# Designing a minibinder for a Brevibacterium amidohydrolase

The binder covered a surface of strands, loops and a short helix on an amidohydrolase family protein from Brevibacterium, modelled from a sequence that may represent one domain. This surface offered exposed backbone for hydrogen bonding, bordered by hydrophobic side chains. All structures and binding effects described here were computed, not observed in experiments.

Target sequence: MTALRNVHIVDADHTKDEELVDVEFADTITSIRPVAEPDVETARFLVPGLIDTHVHLGERERLVTALNSGLTTVVELGTHPDSLVEEFRADDELPTILSAGSAASAPGSTQIEMMGFPKESGVSDPADAERFLDWRVENGSDLIKIIAEDPAATEAPALSHGWRNRAPSSLRRS

Starting binder, 63 residues: MDDEIEAVRIIGFDFLLLGPKAYEIYQAALKAARERAKKNGDESEFEFSESFSIISEEMAKLQ

Backbone model:
């Protein structure tokens, strides 16, 4: 059970609630209560975390710096193998990582033949798109990236997971 | 030195707990990001695009 005292809540539209509250939470918020003696001068601001929608999983220290600067979530759009994404996601000192993993492309595309993406990332027709989606979901992807070099490739934006937050963790810099 | 920026993780959401200096920077950077999104005609990008680097870089100066 954790408590944040004397805070303004800022919503997803970035609108500040002028009422000062205490917020208690564990995995989820368990109470929000008006402060009996509000103190505007010491008030803090609980705001949505920042998201970087296009990163490459490279040097760990750059992601640590990103978290320290308010980037609580990052989105990667083209990493292979999936085990590399898993390694970064397991690191509690990094932002939450949302991952597309291997991008869909035409069979025989540059991505597969030259850039090292696996043959499973080739999508040849709409029926094959379901196999690709299942493969990405099974291997931890949160979204789909499509490289539209082949008109037969699926451009569907849908993922079974979509954009979502991860479960809470003890993400404090200590 | 104030702890102006603290990440707070609650299931389903990631949050920041900001002091007043960091919050002023956050608001100014949001304004810049919204202006950039308006120029590009895609307001959905102001929260997720390259404008995010503006917010992060300005808040990092408090470190």
């Amino acid at each position: 059970m954790t408590a944040l005292r004397n805070v303004h809540i800022v919503d997803a539209d970035h609108t500040k609630d002028e009422e000062l509250v205490d917020v208690e939470f564990a995995d989820t918020i368990t109470s929000i209560r008006p402060v009996a003696e509000p103190d505007v001068e010491t008030a803090r601001f609980l705001v949505p975390g920042l998201i970087d929608t296009h990163v490459h999983l490279g040097e760990r220290e750059r992601l640590v710096t990103a978290l320290n600067s308010g980037l609580t979530t990052v989105v990667e759009l083209g990493t292979h193998p999936d085990s590399l994404v898993e390694e970064f996601r397991a690191d509690d000192e990094l932002p939450t990582i949302l991952s597309a993993g291997s991008a869909a492309s035409a069979p025989g595309s540059t991505q597969i033949e030259m850039m090292g993406f696996p043959k499973e990332s080739g999508v040849s027709d709409p029926a094959d798109a379901e196999r690709f989606l299942d493969w990405r979901v099974e291997n931890g992807s949160d979204l789909i990236k499509i490289i539209a070099e082949d008109p037969a490739a699926t451009e569907a934006p849908a993922l079974s997971h979509g954009w979502r937050n991860r479960a809470p963790s003890s993400l404090r810099r200590s | 030195m104030d702890d102006e920026i603290e990440a707070v993780r609650i299931i389903g959401f990631d949050f920041l707990l900001l002091g007043p200096k960091a919050y002023e920077i956050y608001q100014a950077a949001l304004k810049a990001a919204r202006e950039r999104a308006k120029k590009n005609g895609d307001e959905s990008e102001f929260e997720f695009s390259e404008s995010f680097s503006i917010i992060s870089e300005e808040m990092a100066k408090l470190q």

The binder's second strand paired with the target's backbone at F45, V47 and G49. Its first strand lay against target L4, F25 and I29, its first helix reached target V10 and H14, and its second helix met target L50 and L71. Each design was made from the best one so far, called the baseline, and compared with it.

## R9A, F15I and E47R

With R9A, F15I and E47R, predicted affinity was lower. In the binder's strands, R9 had only grazed the target, while F15 had rested on target L46; E47, in the second helix, had no stable partner. The design could not be placed reliably, leaving the cause unresolved.

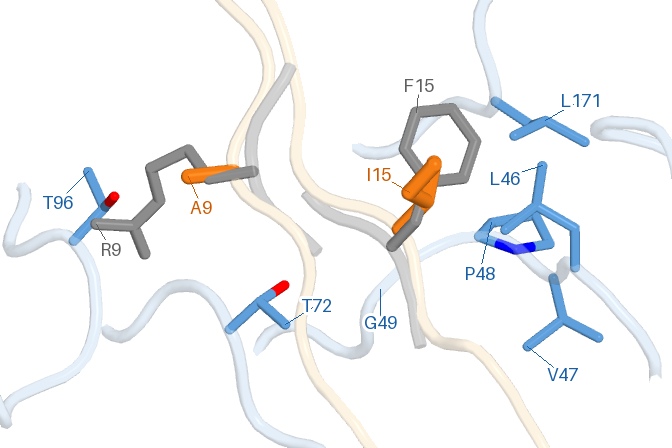
R9A and F15I near target L46, T72 and T96, with old side chains gray, new ones orange and target residues blue. These views use one predicted model apiece and draw its polar contacts as dashes; only those that persist from model to model count as bonds in the text.

## Y23S and F52I

The design carrying Y23S and F52I underperformed in silico. Binder Y23, in the first helix, had covered target V10, K16, F45 and V47, while binder F52, in the second, had met target L50 and I51. Losing both rings plausibly removed useful packing, although the new binding position was uncertain.

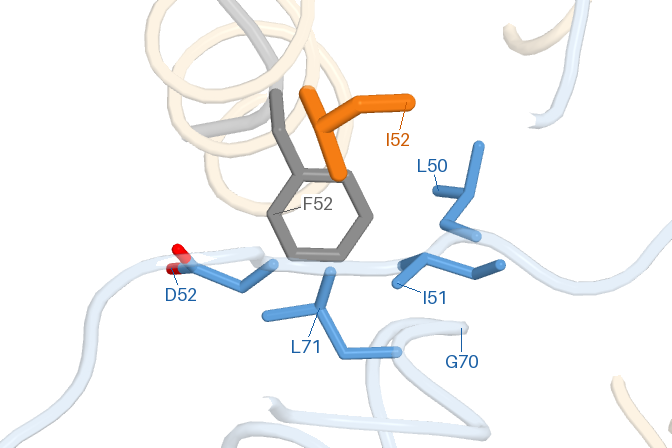
F52I beside target L50, I51 and L71.

## L17F and L18M

Swapping in L17F and L18M had a negative predicted effect. On the binder's second strand, L17 had touched target R44 and L46, and L18 had paired with target F45 and packed against V47. Both replacements were hydrophobic, so shape may have mattered, but no dependable model of the complex emerged.

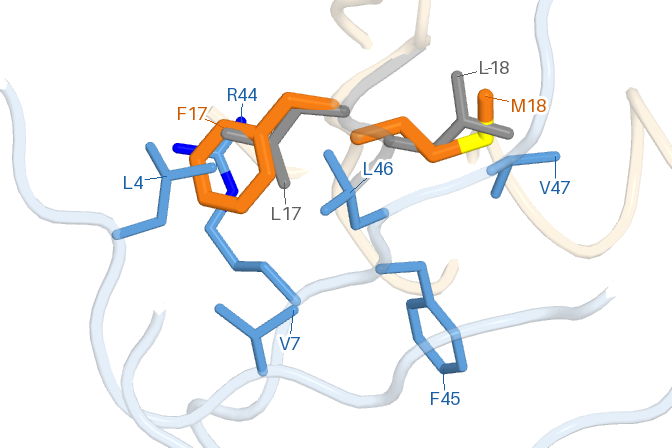
L17F and L18M among target R44, F45, L46 and V47.

## E6Q, I10N and Q63R

E6Q, I10N and Q63R left the prediction about level. On the binder's first strand, N10 gave up isoleucine's packing against target F25, T28 and I29; the swaps at strand position 6 and the chain's end involved only marginal contacts. Some hydrogen bonds disappeared, but gains including a salt bridge from binder E4 to target R44 may have compensated. The baseline stayed.

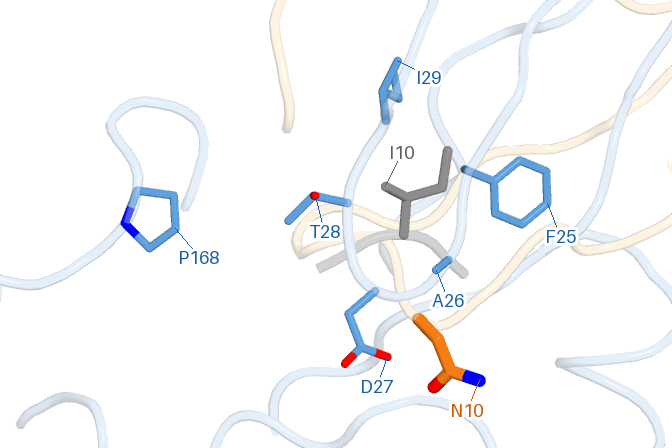
I10N near target F25, D27, T28 and I29.

## F15Y and L18I

Predicted affinity was essentially unchanged by F15Y and L18I, and neither was kept. On the second strand, binder Y15 retained target L46 and added V47, while binder I18 preserved its backbone bond to target F45 and added packing there. These conservative swaps apparently suited the strand, though binder D14 lost its hydrogen bond to target T73.

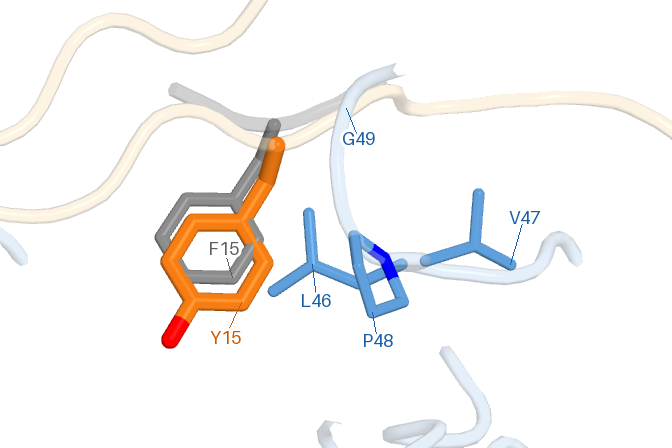
F15Y alongside target L46 and V47.

## L17K, Y23K and E47K

The design with L17K, Y23K and E47K came out far behind in the prediction. Lysines replaced the binder's strand leucine beside target R44 and L46, its helix tyrosine beside target K16 and V47, and a glutamate without steady contacts. Lost packing and repulsion between positive charges were plausible causes, but no trustworthy placement was found.

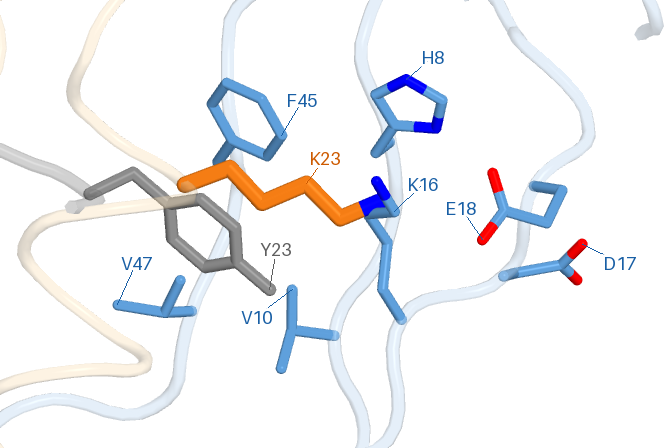
Y23K, laid onto the earlier design's pose, near target V10, K16, F45 and V47.

## A7L and L17F

A7L with L17F lowered predicted affinity. Binder A7, on the first strand, had brushed target L67 and T72, and the binding arrangement was unresolved after the swaps. Phenylalanine at binder position 17 had now featured in two setbacks, suggesting a poor fit beside target R44 and L46, though it was never tested alone.

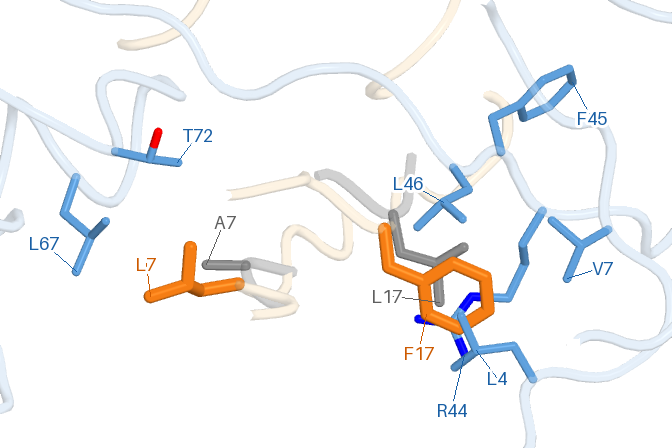
L17F and A7L with target R44, L46, L67 and T72.

## F15A, F48A and S49R

Together, F15A, F48A and S49R outperformed the baseline in silico and were carried forward. Binder A15 still touched target L46, so this strand contact did not require a ring. In the second helix, A48 lost phenylalanine's faint contacts, and R49 grazed target H54 instead of T53. Binder E4 gained a salt bridge to target R44, which may have helped, but no single swap could be credited.

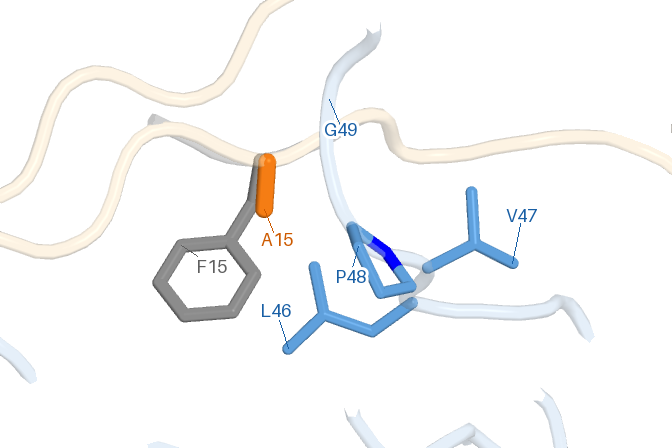
F15A next to target L46 and V47.

## I5Y, Y23F and S56L

The predicted effect of I5Y, Y23F and S56L was negative. Binder Y5, on the first strand, gained a hydrogen bond to the backbone of target N68. In the helices, F23 kept tyrosine's packing partners, and L56 only skimmed target S69 and L71. Binder E4 lost its salt bridge, a possible cost that the local contacts did not explain.

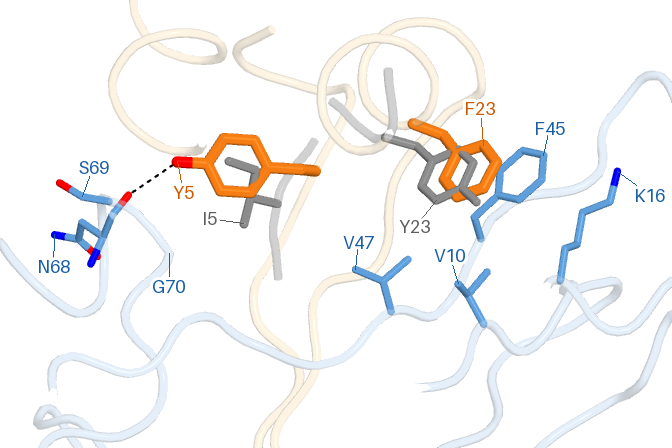
Y23F and I5Y near target V10, F45, V47 and N68.

## I5S and I10L

I5S and I10L, both on the first strand, underperformed in silico. Binder S5 lost a slight touch on target N68, while L10 retained target F25, T28 and I29. Elsewhere, binder E4, V8 and R9 lost contacts with target R44, L4 and T96, respectively. Replacing two isoleucines, whose branched shape favors strands, may have subtly unsettled this one.

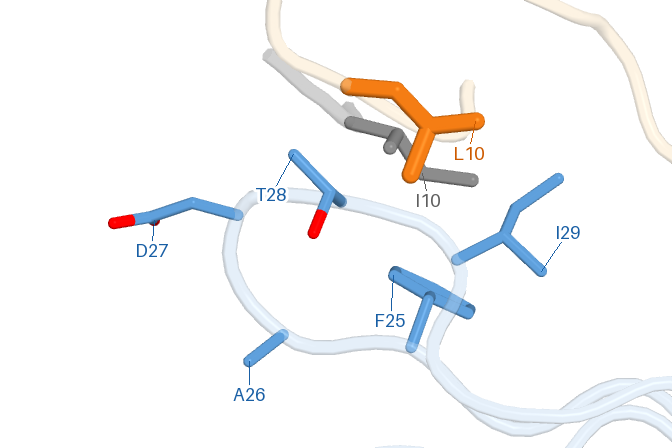
I10L against target F25, T28 and I29.

## V8E and F13M

Predicted affinity fell with V8E and F13M. Binder V8, on the first strand, had packed against target L4, F25 and L46, a greasy patch poorly suited to a charge, and glutamate made no lasting contact. On the second strand, M13 reached target F25, I29 and L46, where phenylalanine had only brushed I29. That gain apparently could not compensate, and the binder shifted position.

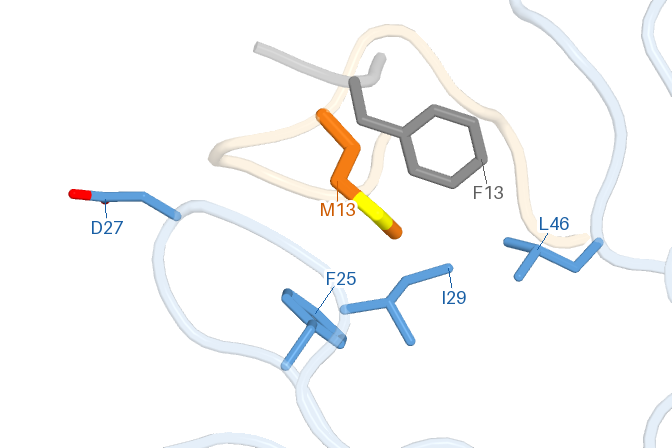
F13M near target F25, I29 and L46, with the old binder laid onto the new pose.

## I11D, S51A and S56D

I11D, S51A and S56D came out ahead in the prediction and joined the baseline. In the loop between the strands, binder D11 kept its backbone bond to target D27 but lost packing on T28. In the second helix, A51 lightly touched target L50, and D56 turned a glancing contact with target S69 into a hydrogen bond. Binder R49 also formed a salt bridge with target D52. Better polar pairing along this helix may have contributed.

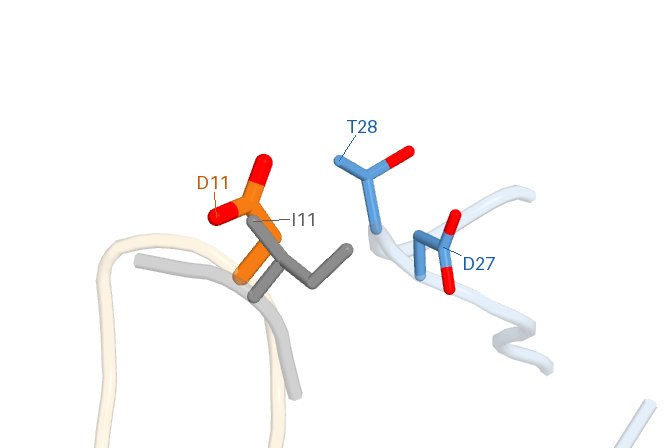
I11D beside target D27 and T28.

## A7R and A15F

A7R and A15F made no clear difference to predicted affinity, so the baseline stood. From the first strand, binder R7 now packed on target L67 and hydrogen-bonded to the backbone of D92 and L94. On the second, F15 pressed against target L46 and V47, which alanine had barely reached in this baseline. The added contacts did not explain the flat result.

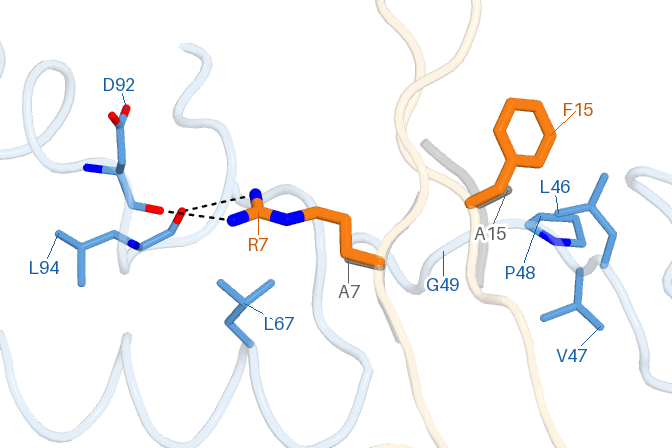
A15F and A7R with target L46, V47, L67, D92 and L94.

## E43P and F46Y

Predicted affinity was higher with E43P and F46Y, and both were retained. Neither binder position, 43 in a loop or 46 in the second helix, touched the target consistently before or after. Proline might have stiffened the loop, but the contacts offered no explanation.

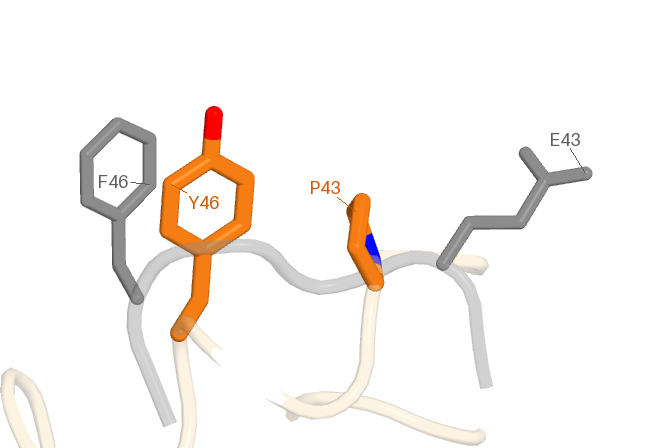
F46Y and E43P, with no target residue close enough to be drawn.

## V8L, Y26S and I55Y

V8L, Y26S and I55Y had a strongly negative predicted effect. Binder L8 kept the strand's packing on target L4 and F25. In the first helix, S26 lost tyrosine's packing on target V47 and its hydrogen bond to the P48 backbone. In the second, Y55 met target L50 instead of S69, and binder D56 lost its bond to S69. Either helix could have accounted for the drop.

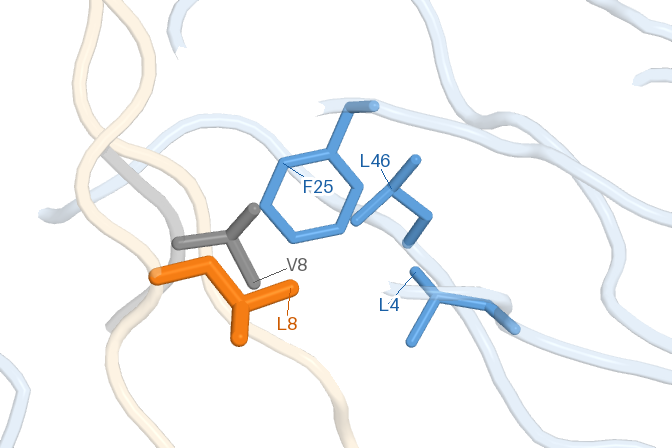
V8L facing target L4, F25 and L46.

## A7R and F52S

Combining A7R with F52S raised predicted affinity, making this design the baseline. Binder R7 again reached from the first strand to target L67 and the backbone of D92 and L94. In the second helix, S52 gave up phenylalanine's contact with target A66, kept L71 and hydrogen-bonded to the S69 backbone. Both new side chains could donate hydrogen bonds to backbone carbonyls, a plausible benefit, though their contributions were not separated.

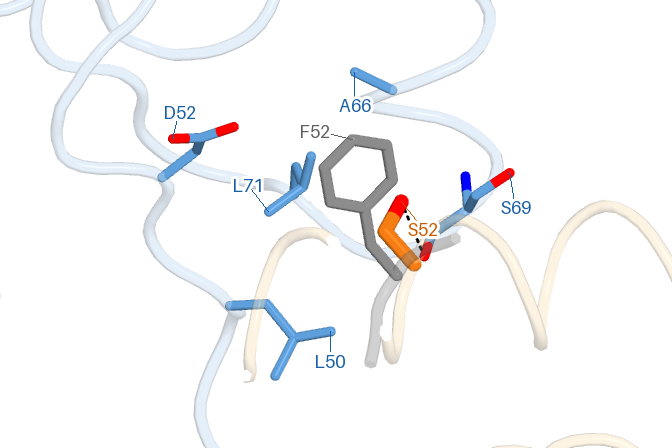
F52S near target A66, S69 and L71.

## R7N, Y23I and I55W

The design bearing R7N, Y23I and I55W badly underperformed in silico. The shorter N7 on the binder's first strand bonded to target L67 but no longer reached D92 or L94. In the helices, I23 kept only target F45 from tyrosine's broad footprint, while W55 packed on target L50 and bonded to the S69 backbone. The binder moved, perhaps because anchors were lost as bulk was added.

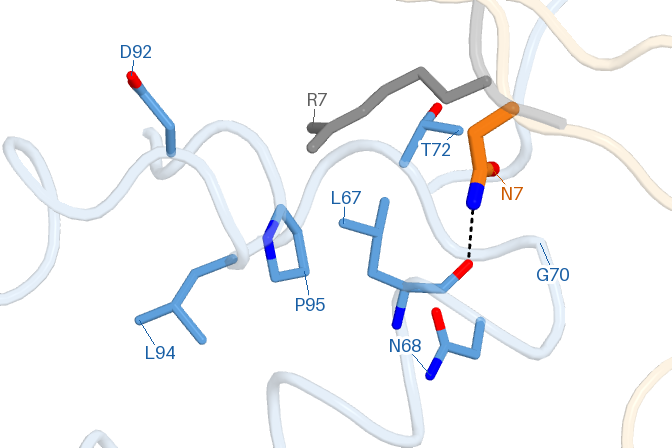
R7N near target L67, D92 and L94.

## D11G, F13G and Q27R

D11G, F13G and Q27R finished roughly even with the baseline in the prediction and were not adopted. Binder G11 preserved the loop's bond to target D27, which needed only backbone atoms, and strand position 13 had no steady contact to lose. In the first helix, R27 lost glutamine's bond to the backbone of target H14, apparently at little net cost.

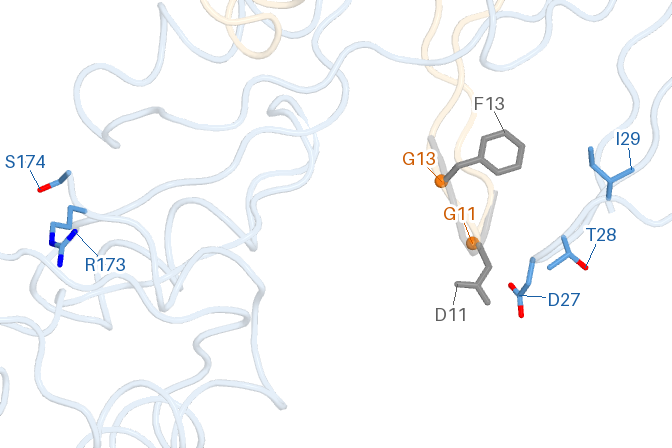
D11G and F13G near target D27, T28 and I29.

## The final design

The best design overall was the one that introduced A7R and F52S, and it also carried I11D, F15A, E43P, F46Y, F48A, S49R, S51A and S56D. It came out far ahead of the start in the prediction, with a confidently modelled interface.

Final sequence: MDDEIERVRIDGFDALLLGPKAYEIYQAALKAARERAKKNGDPSEYEAREASSIIDEEMAKLQ

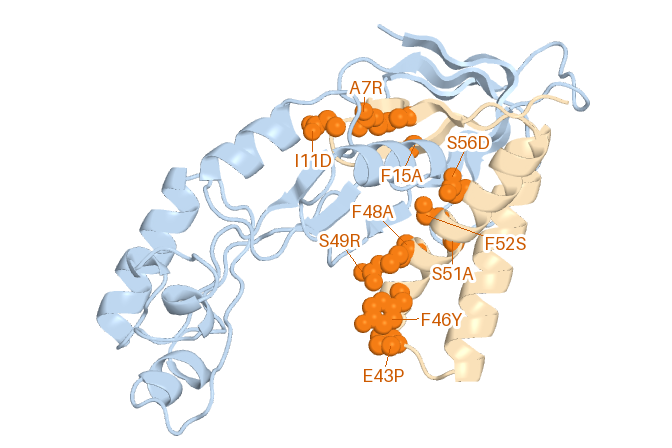
The final complex, with the target pale blue, the binder pale orange and side chains that differ from the start as orange spheres.

## What this target wants from a binder

The predictions favored a strand paired with target F45, V47 and G49 through binder L18, L16 and D14, flanked by hydrophobic packing. Binder V8 and I10 covered the patch around target F25, L17 lay against target R44, and the rings of Y23 and Y26 covered target V47 and its neighbors. Binder positions 11 and 15 accepted both small and larger side chains.

Around this core, the favored designs used polar side chains: binder E4 opposite target R44, R49 opposite target D52, a long arginine at position 7 reaching the backbone of target D92 and L94, and a small serine at 52 bonding to target S69.

The predictions argued against a charge at binder position 8, phenylalanine or lysine at 17, replacing either Y23 or Y26, and large rings in place of I55. Because every swap came with others, these preferences remained inferences about combinations.